User: The target is the bacterial Antitoxin SocA-like Panacea domain-containing protein.

Target sequence: MTVNIHNVADYFLNRVETEQGSSITHLKLQKLCYYAQAWYLAFEDEKLFGERFEAWVHGPVNPDLFQKYREYSWQNLPPVETFDSTMLTAEQLDHLDEVWEVYGRYDGKFLEDLTHQEDPWIEARDGYAPSERCNVDIDTNRMKMYYRQKSQVQ

Starting minibinder: VPGESPDEREDREARQREFNAVASRIVAASIRAIIRNKDIPGAKALIRTIQGNGLDAERLLSAQLLYLVRVLRELKEAQ

Predicted complex (target, then binder):
């Protein structure tokens, strides 16, 4: 099961085009991928993908995904031409559908503000000023524990 | 809040935190009852209620909402 963050990102880009014939912002895409990983850790006790998120001013960001879409900054992204779902299992697709159903209705700024209120990002920012550039990795075990507790799963 | 003293602000924020904690516990209890009773209509109704109560409710309860959406899927699959 070797899914990468780009497979997950393409799922969300395809999903918005299919439903609305539109696009989402780079900021929103980053947050959707973050929540996809966070909740997979919380529910399945394993990573959905191996890539990690850094605690940027704009919330959790994967640098490789940012670099791929750097020319768009945080703005609207182009539609994907095709999406290869064979890289994802049925369980993984169901998980991404759930993430989309809950978070897909919010814009990127709302999602950014949400992550700013949550311990994984806050803790990774410890010692940094609010506007200070920070490349500290957000701890995946803290993500797992925080979102599991926040959902009150037990 | 215009005209609010620091003490009044602190009191208001404390009451809000208490209200938020109570709301979260009620939703958690509702989810446990939904699971126990295999209550698919109840799960759908709770999702709609959370999503329909505005952005503050959605922020407060987003984690539980995600779990509830997962619970609904699992209940449907068990049928």

Expert: All structures and outcomes here are computed, so each verdict reflects a predicted interface score and not a measured affinity.

User: What does Q51T do as the first step?

Expert: Binder Q51, in helix 2, only grazes target E101 and R105. The edit is inferior to the start by the score, and the binder cannot be placed reliably. Threonine's branched side chain may suit the helix poorly.

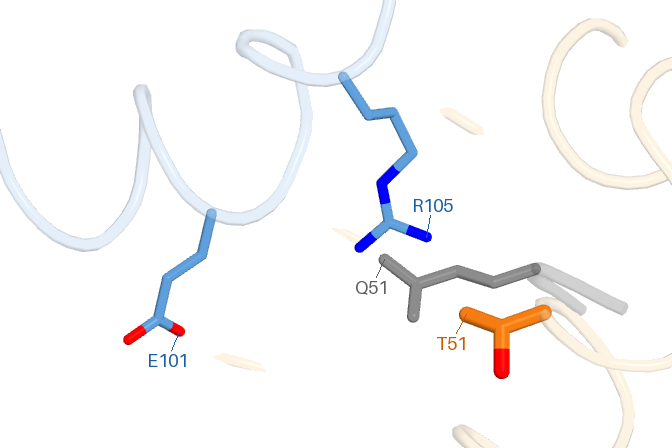
Q51T near target E101 and R105, with the old side chain gray, the new one orange and target residues blue. In every panel, a dashed line is a polar contact in that particular model; the text counts only contacts that most of the models share.

User: What about R70Y, in helix 3?

Expert: Binder R70 lies against target F43 and E98 and forms a salt bridge with E44. Tyrosine is inferior by the score, with no dependable pose. Its ring could pack here, but probably cannot replace a positive charge among acidic neighbors.

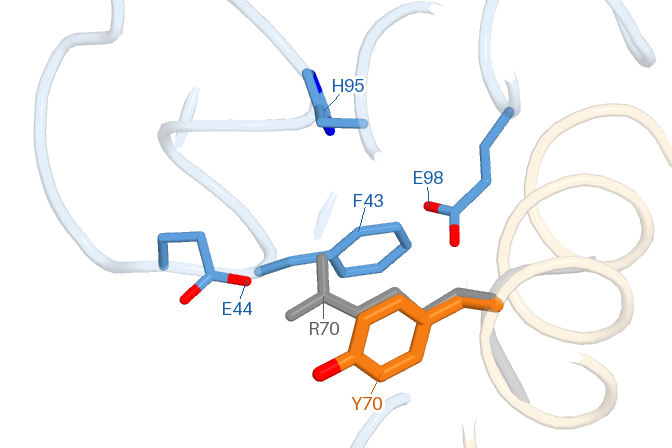
R70Y with target F43, E44, H95 and E98.

User: And Y67L, a turn earlier?

Expert: Binder Y67 rests on target F43 and V153. The score is essentially unchanged, so the start remains the best design so far. Leucine keeps both contacts, suggesting that hydrophobic packing matters more than the ring. Elsewhere, binder Q64 gains a hydrogen bond to the target's K150 backbone and binder R70 a salt bridge to E98, while binder S24 loses its hydrogen bond to Q152.

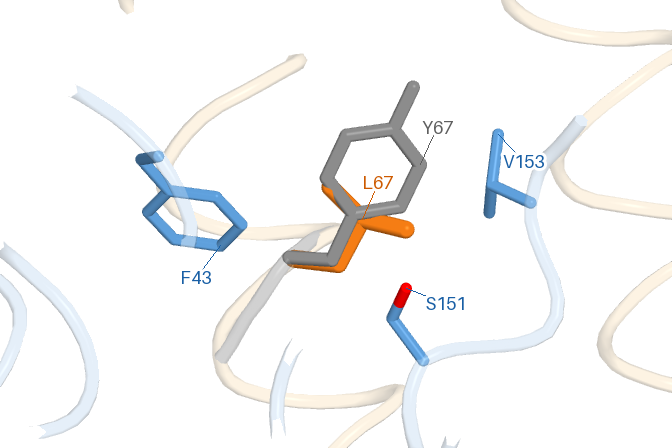
Y67L beside target F43, S151 and V153.

User: How does E58N fare?

Expert: Binder E58, in the loop before helix 3, makes a salt bridge with target R105 and both packs against and hydrogen-bonds to Y106. By the score, asparagine is inferior. The binder's placement becomes uncertain, plausibly because a neutral amide cannot keep the salt bridge.

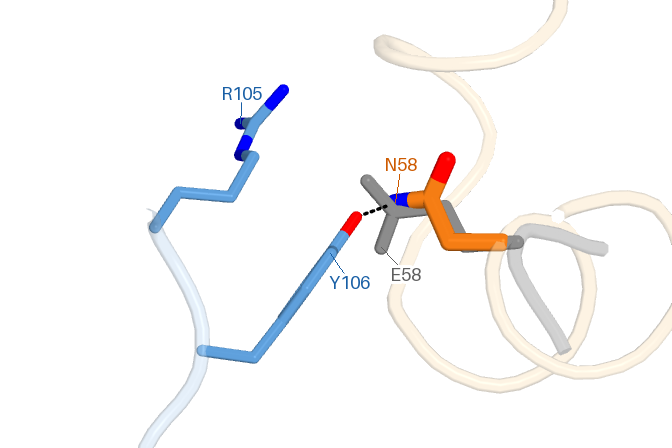
E58N next to target R105 and Y106.

User: What happens with R59E?

Expert: Binder R59, at the start of helix 3, leans on target F110 and L114. The charge reversal gives an inferior score and no trustworthy pose. Glutamate may sit poorly on this hydrophobic patch, which has acidic residues nearby.

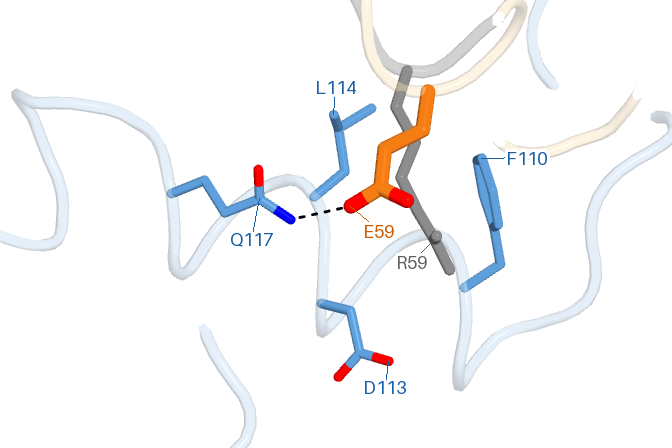
R59E among target F110, D113, L114 and Q117.

User: Back in helix 2, what does Q51F do?

Expert: Binder Q51 has only its glancing contact with target E101 and R105. Phenylalanine ranks as inferior, and the complex is unresolved. A nonpolar ring may be a poor match for that charged edge.

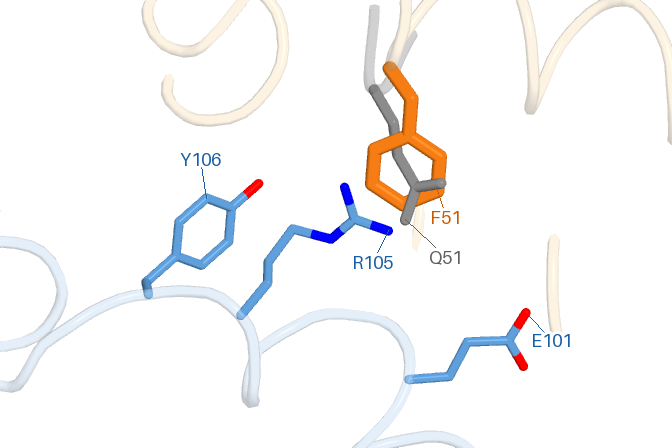
Q51F near target E101, R105 and Y106.

User: How about the pair E58D/L66E?

Expert: Binder E58 engages target R105 and Y106, while L66, in binder helix 3, nestles among target W39, F43, E98 and V102. Together the edits are inferior by the score, without a reliable pose. Burying a carboxylate in a largely hydrophobic pocket is a likely cost, though this step alone cannot separate the two.

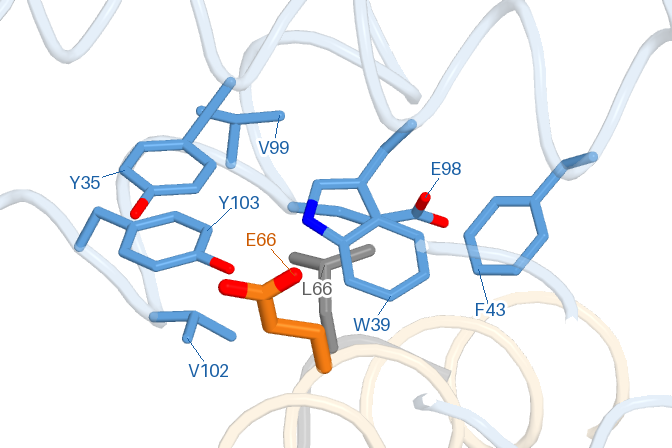
L66E, laid onto the earlier design's pose, with target W39, F43, E98 and V102.

User: What does L65Y give?

Expert: Binder L65, in helix 3, touches target V102. Tyrosine proves inferior by the score. No clear arrangement emerges, and the larger ring may crowd a spot that leucine fits.

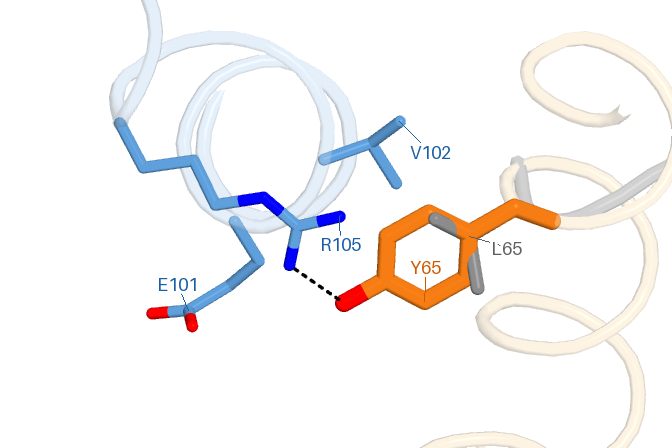
L65Y beside target E101, V102 and R105.

User: And R70N?

Expert: Binder R70 packs against target F43 and E98 and pairs with E44. This variant scores as inferior and has no settled pose. Like tyrosine, asparagine removes the positive charge, which may be their shared problem.

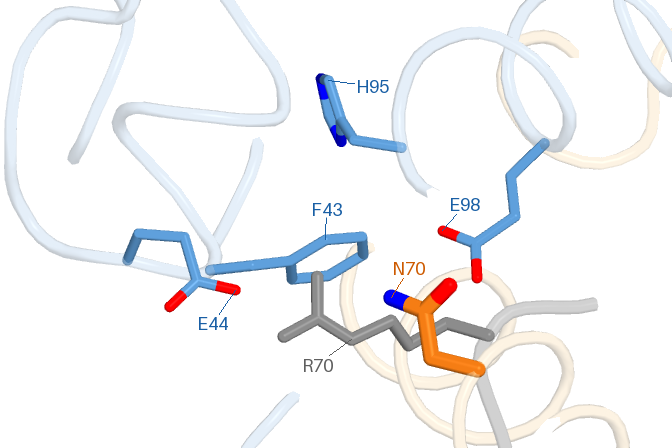
R70N, laid onto the earlier design's pose, with target F43, E44, H95 and E98.

User: What is the effect of S62Y?

Expert: Binder S62, in helix 3, just brushes target V102, Y103 and L114. The result is inferior by the score, with the docking left in doubt. There may be too little room between the helices for tyrosine.

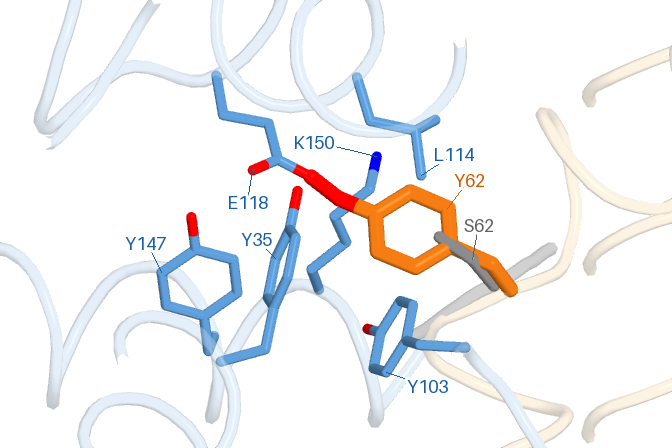
S62Y among target Y103, L114, E118 and K150.

User: How does A28R/Q51N compare?

Expert: Binder A28, in helix 1, contacts target Q152, and binder Q51 skims target E101 and R105. The score marks the pair as inferior. With no credible pose, the contacts do not explain why, and either edit could be responsible.

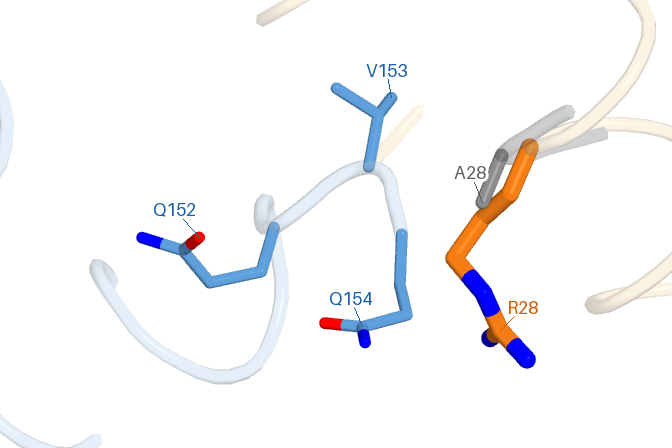
A28R near target Q152, V153 and Q154.

User: What about E58D/A63D?

Expert: Binder E58 meets target R105 and Y106, and A63, in binder helix 3, sits against target W39 and K150. This combination is inferior by the score, so the start is still the best design so far. The pose is uncertain. Aspartate pressed against tryptophan could be costly, although two things change at once.

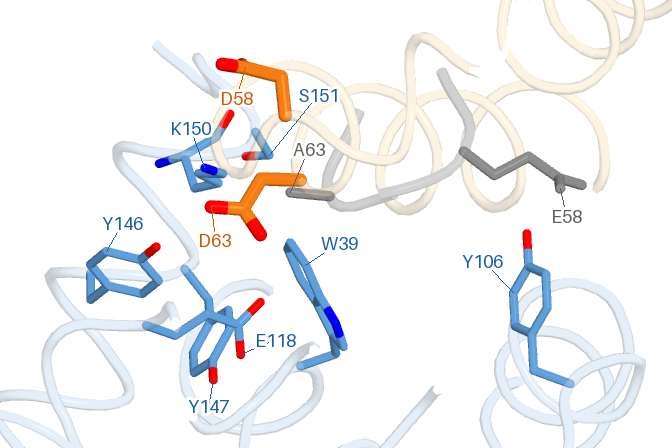
E58D/A63D, laid onto the earlier design's pose, with target W39, Y106 and K150.

User: And E58D alone?

Expert: Binder E58 has its salt bridge to target R105, plus its hydrogen bond and packing with Y106. Aspartate is superior by the score, and the edit is carried forward. D58 keeps all those interactions, and binder R70 adds a salt bridge to target E98. The shorter acid may hold the same partners with less flexibility. This also points to L66E and A63D as the harmful edits in the earlier pairs.

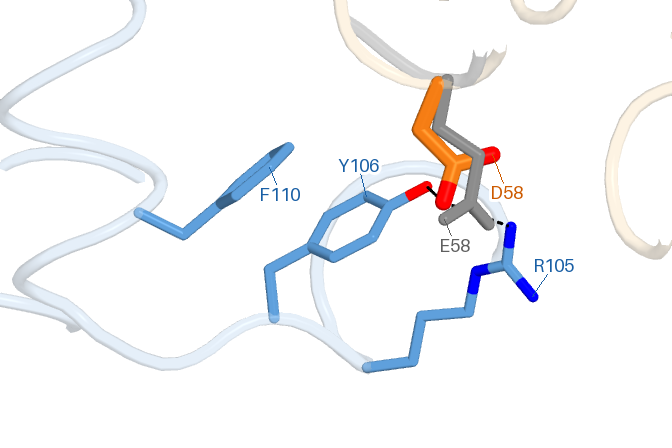
E58D with target R105, Y106 and F110.

User: On that design, what does S24Q/L66F do?

Expert: Binder S24, in helix 1, has no stable target contact at this point, while binder L66 sits among target W39, F43, E98 and V102. The pair earns a superior score, and both edits join the best design so far. F66 retains those contacts and adds V99, whereas Q24 only grazes target K150. Fuller packing of the aromatic pocket is a plausible reason, but neither edit is tested alone.

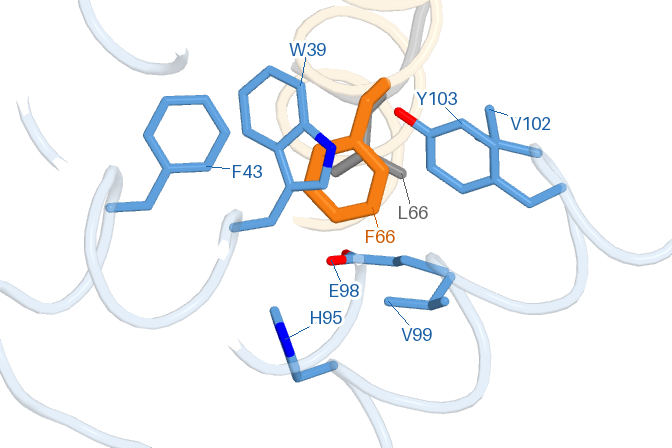
L66F among target W39, F43, E98, V99 and V102.

User: How does R73W turn out?

Expert: Binder R73, in helix 3, lies along target D94 and E98 and forms salt bridges with both. Tryptophan is far inferior by the score, and no convincing complex is predicted. A bulky neutral ring probably cannot satisfy this acidic patch.

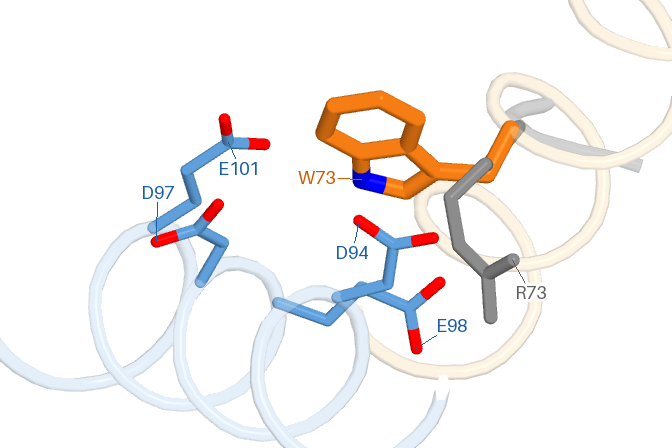
R73W facing target D94, D97, E98 and E101.

User: What happens with R59P?

Expert: In the best design so far, binder R59 rests on target F110. Proline comes out superior by the score and is kept. P59 packs against target L114, Q117 and E118, and other contacts shift. Binder I31 and R32 reach target V153, binder D56 replaces D58 as the salt-bridge partner of target R105, and binder L55 leaves target Y106 and F110. Proline often suits a helix's first turn, so it may favor this seating without bringing an acid near target E118, as glutamate would.

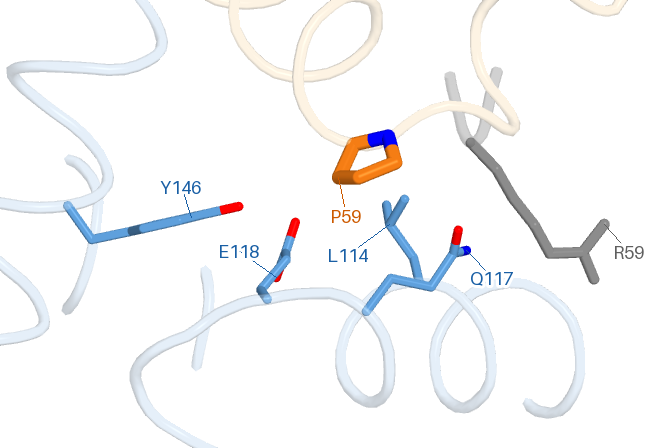
R59P, with the old binder laid onto the new pose, near target L114, Q117 and E118.

User: And P59A from there?

Expert: Binder P59 contacts target L114, Q117 and E118. Alanine is about level by the score, so proline stays. A59 touches Q117 and E118, and its backbone hydrogen-bonds to Q117. Binder R73 gains a salt bridge to target D97, and binder E77 is no longer close to the like-charged target D94. A compact, uncharged residue seems sufficient at 59, with no special need for proline's ring.

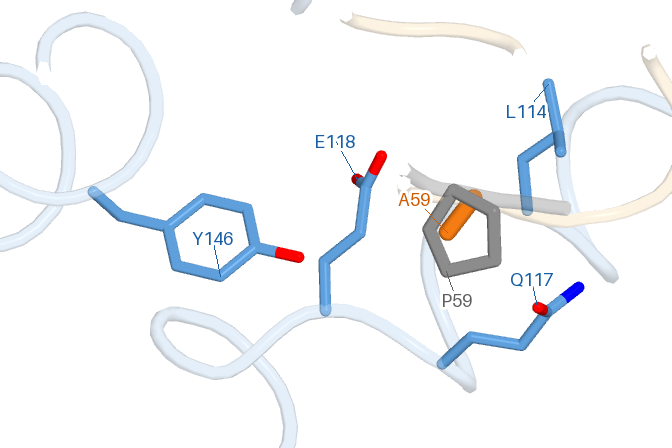
P59A beside target L114, Q117, E118 and Y146.

User: What does S62G/F66L do?

Expert: Binder S62 now packs against target L114, and binder F66 against target W39, F43, E98, V99, V102 and Y103. By the score, the pair is far inferior, and its placement is unreliable. Glycine may loosen the helix while leucine fills less of the pocket, but their shares cannot be separated.

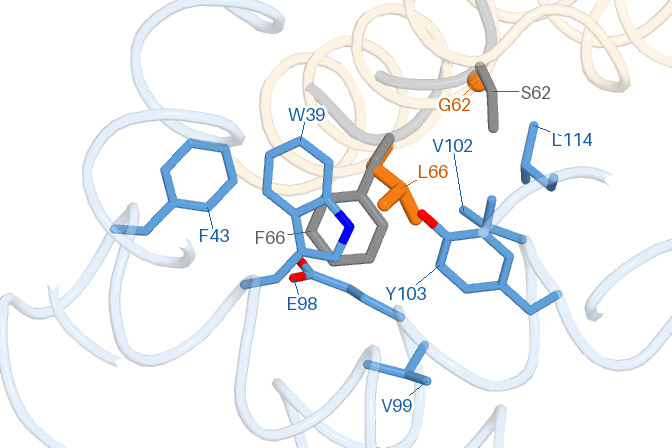
S62G/F66L, laid onto the earlier design's pose, with target W39, F43, V102 and L114.

User: How about Q51K/Y67D?

Expert: Binder Q51 now leans on target R105, and binder Y67 on target F43, S151 and V153. The score is far inferior, with no well-defined pose. Aspartate gives up the hydrophobic surface that tyrosine and leucine share, and lysine may repel R105, so either could contribute.

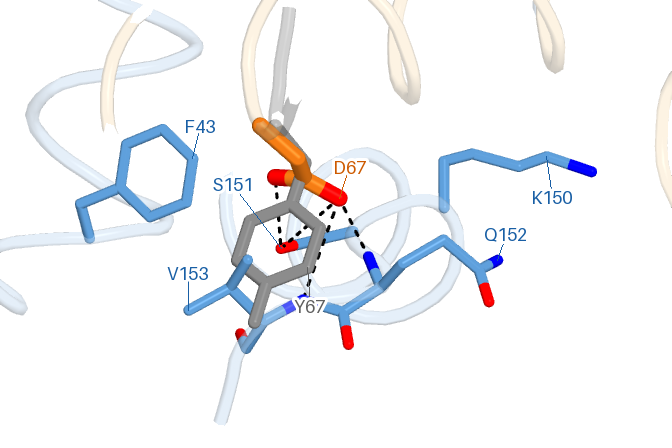
Y67D near target F43, S151 and V153.

User: Which design is best overall, and what does this target want?

Expert: The best carries S24Q/E58D/R59P/L66F. It is far superior to the start by the score, and its interface is predicted with confidence.

Final sequence: VPGESPDEREDREARQREFNAVAQRIVAASIRAIIRNKDIPGAKALIRTIQGNGLDADPLLSAQLFYLVRVLRELKEAQ

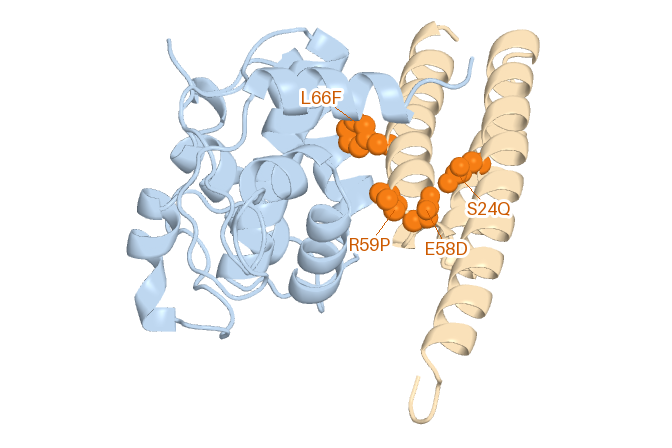
The whole final complex, with the target pale blue, the binder pale orange and side chains that differ from the start as orange spheres.

The predictions favor an interface carried by binder helix 3. Its center wants a large hydrophobic residue at 66, with phenylalanine against target W39, F43 and V102 in the best design. Tyrosine or leucine suits 67, and binder L65 and V69 cover target V102. Small residues appear to fit best at 62 and 63, and proline or alanine at 59.

Around that core, the predictions favor complementary charges: binder R70 and R73 facing target E44, E98 and E101, and an acidic binder loop beside target R105 and Y106, where D56 makes the final contacts. They disfavor acids at binder 59, 63, 66 and possibly 67, tyrosine at 62 or 65, and loss of the arginine at 70 or 73. No variant that replaces binder Q51 improves the score.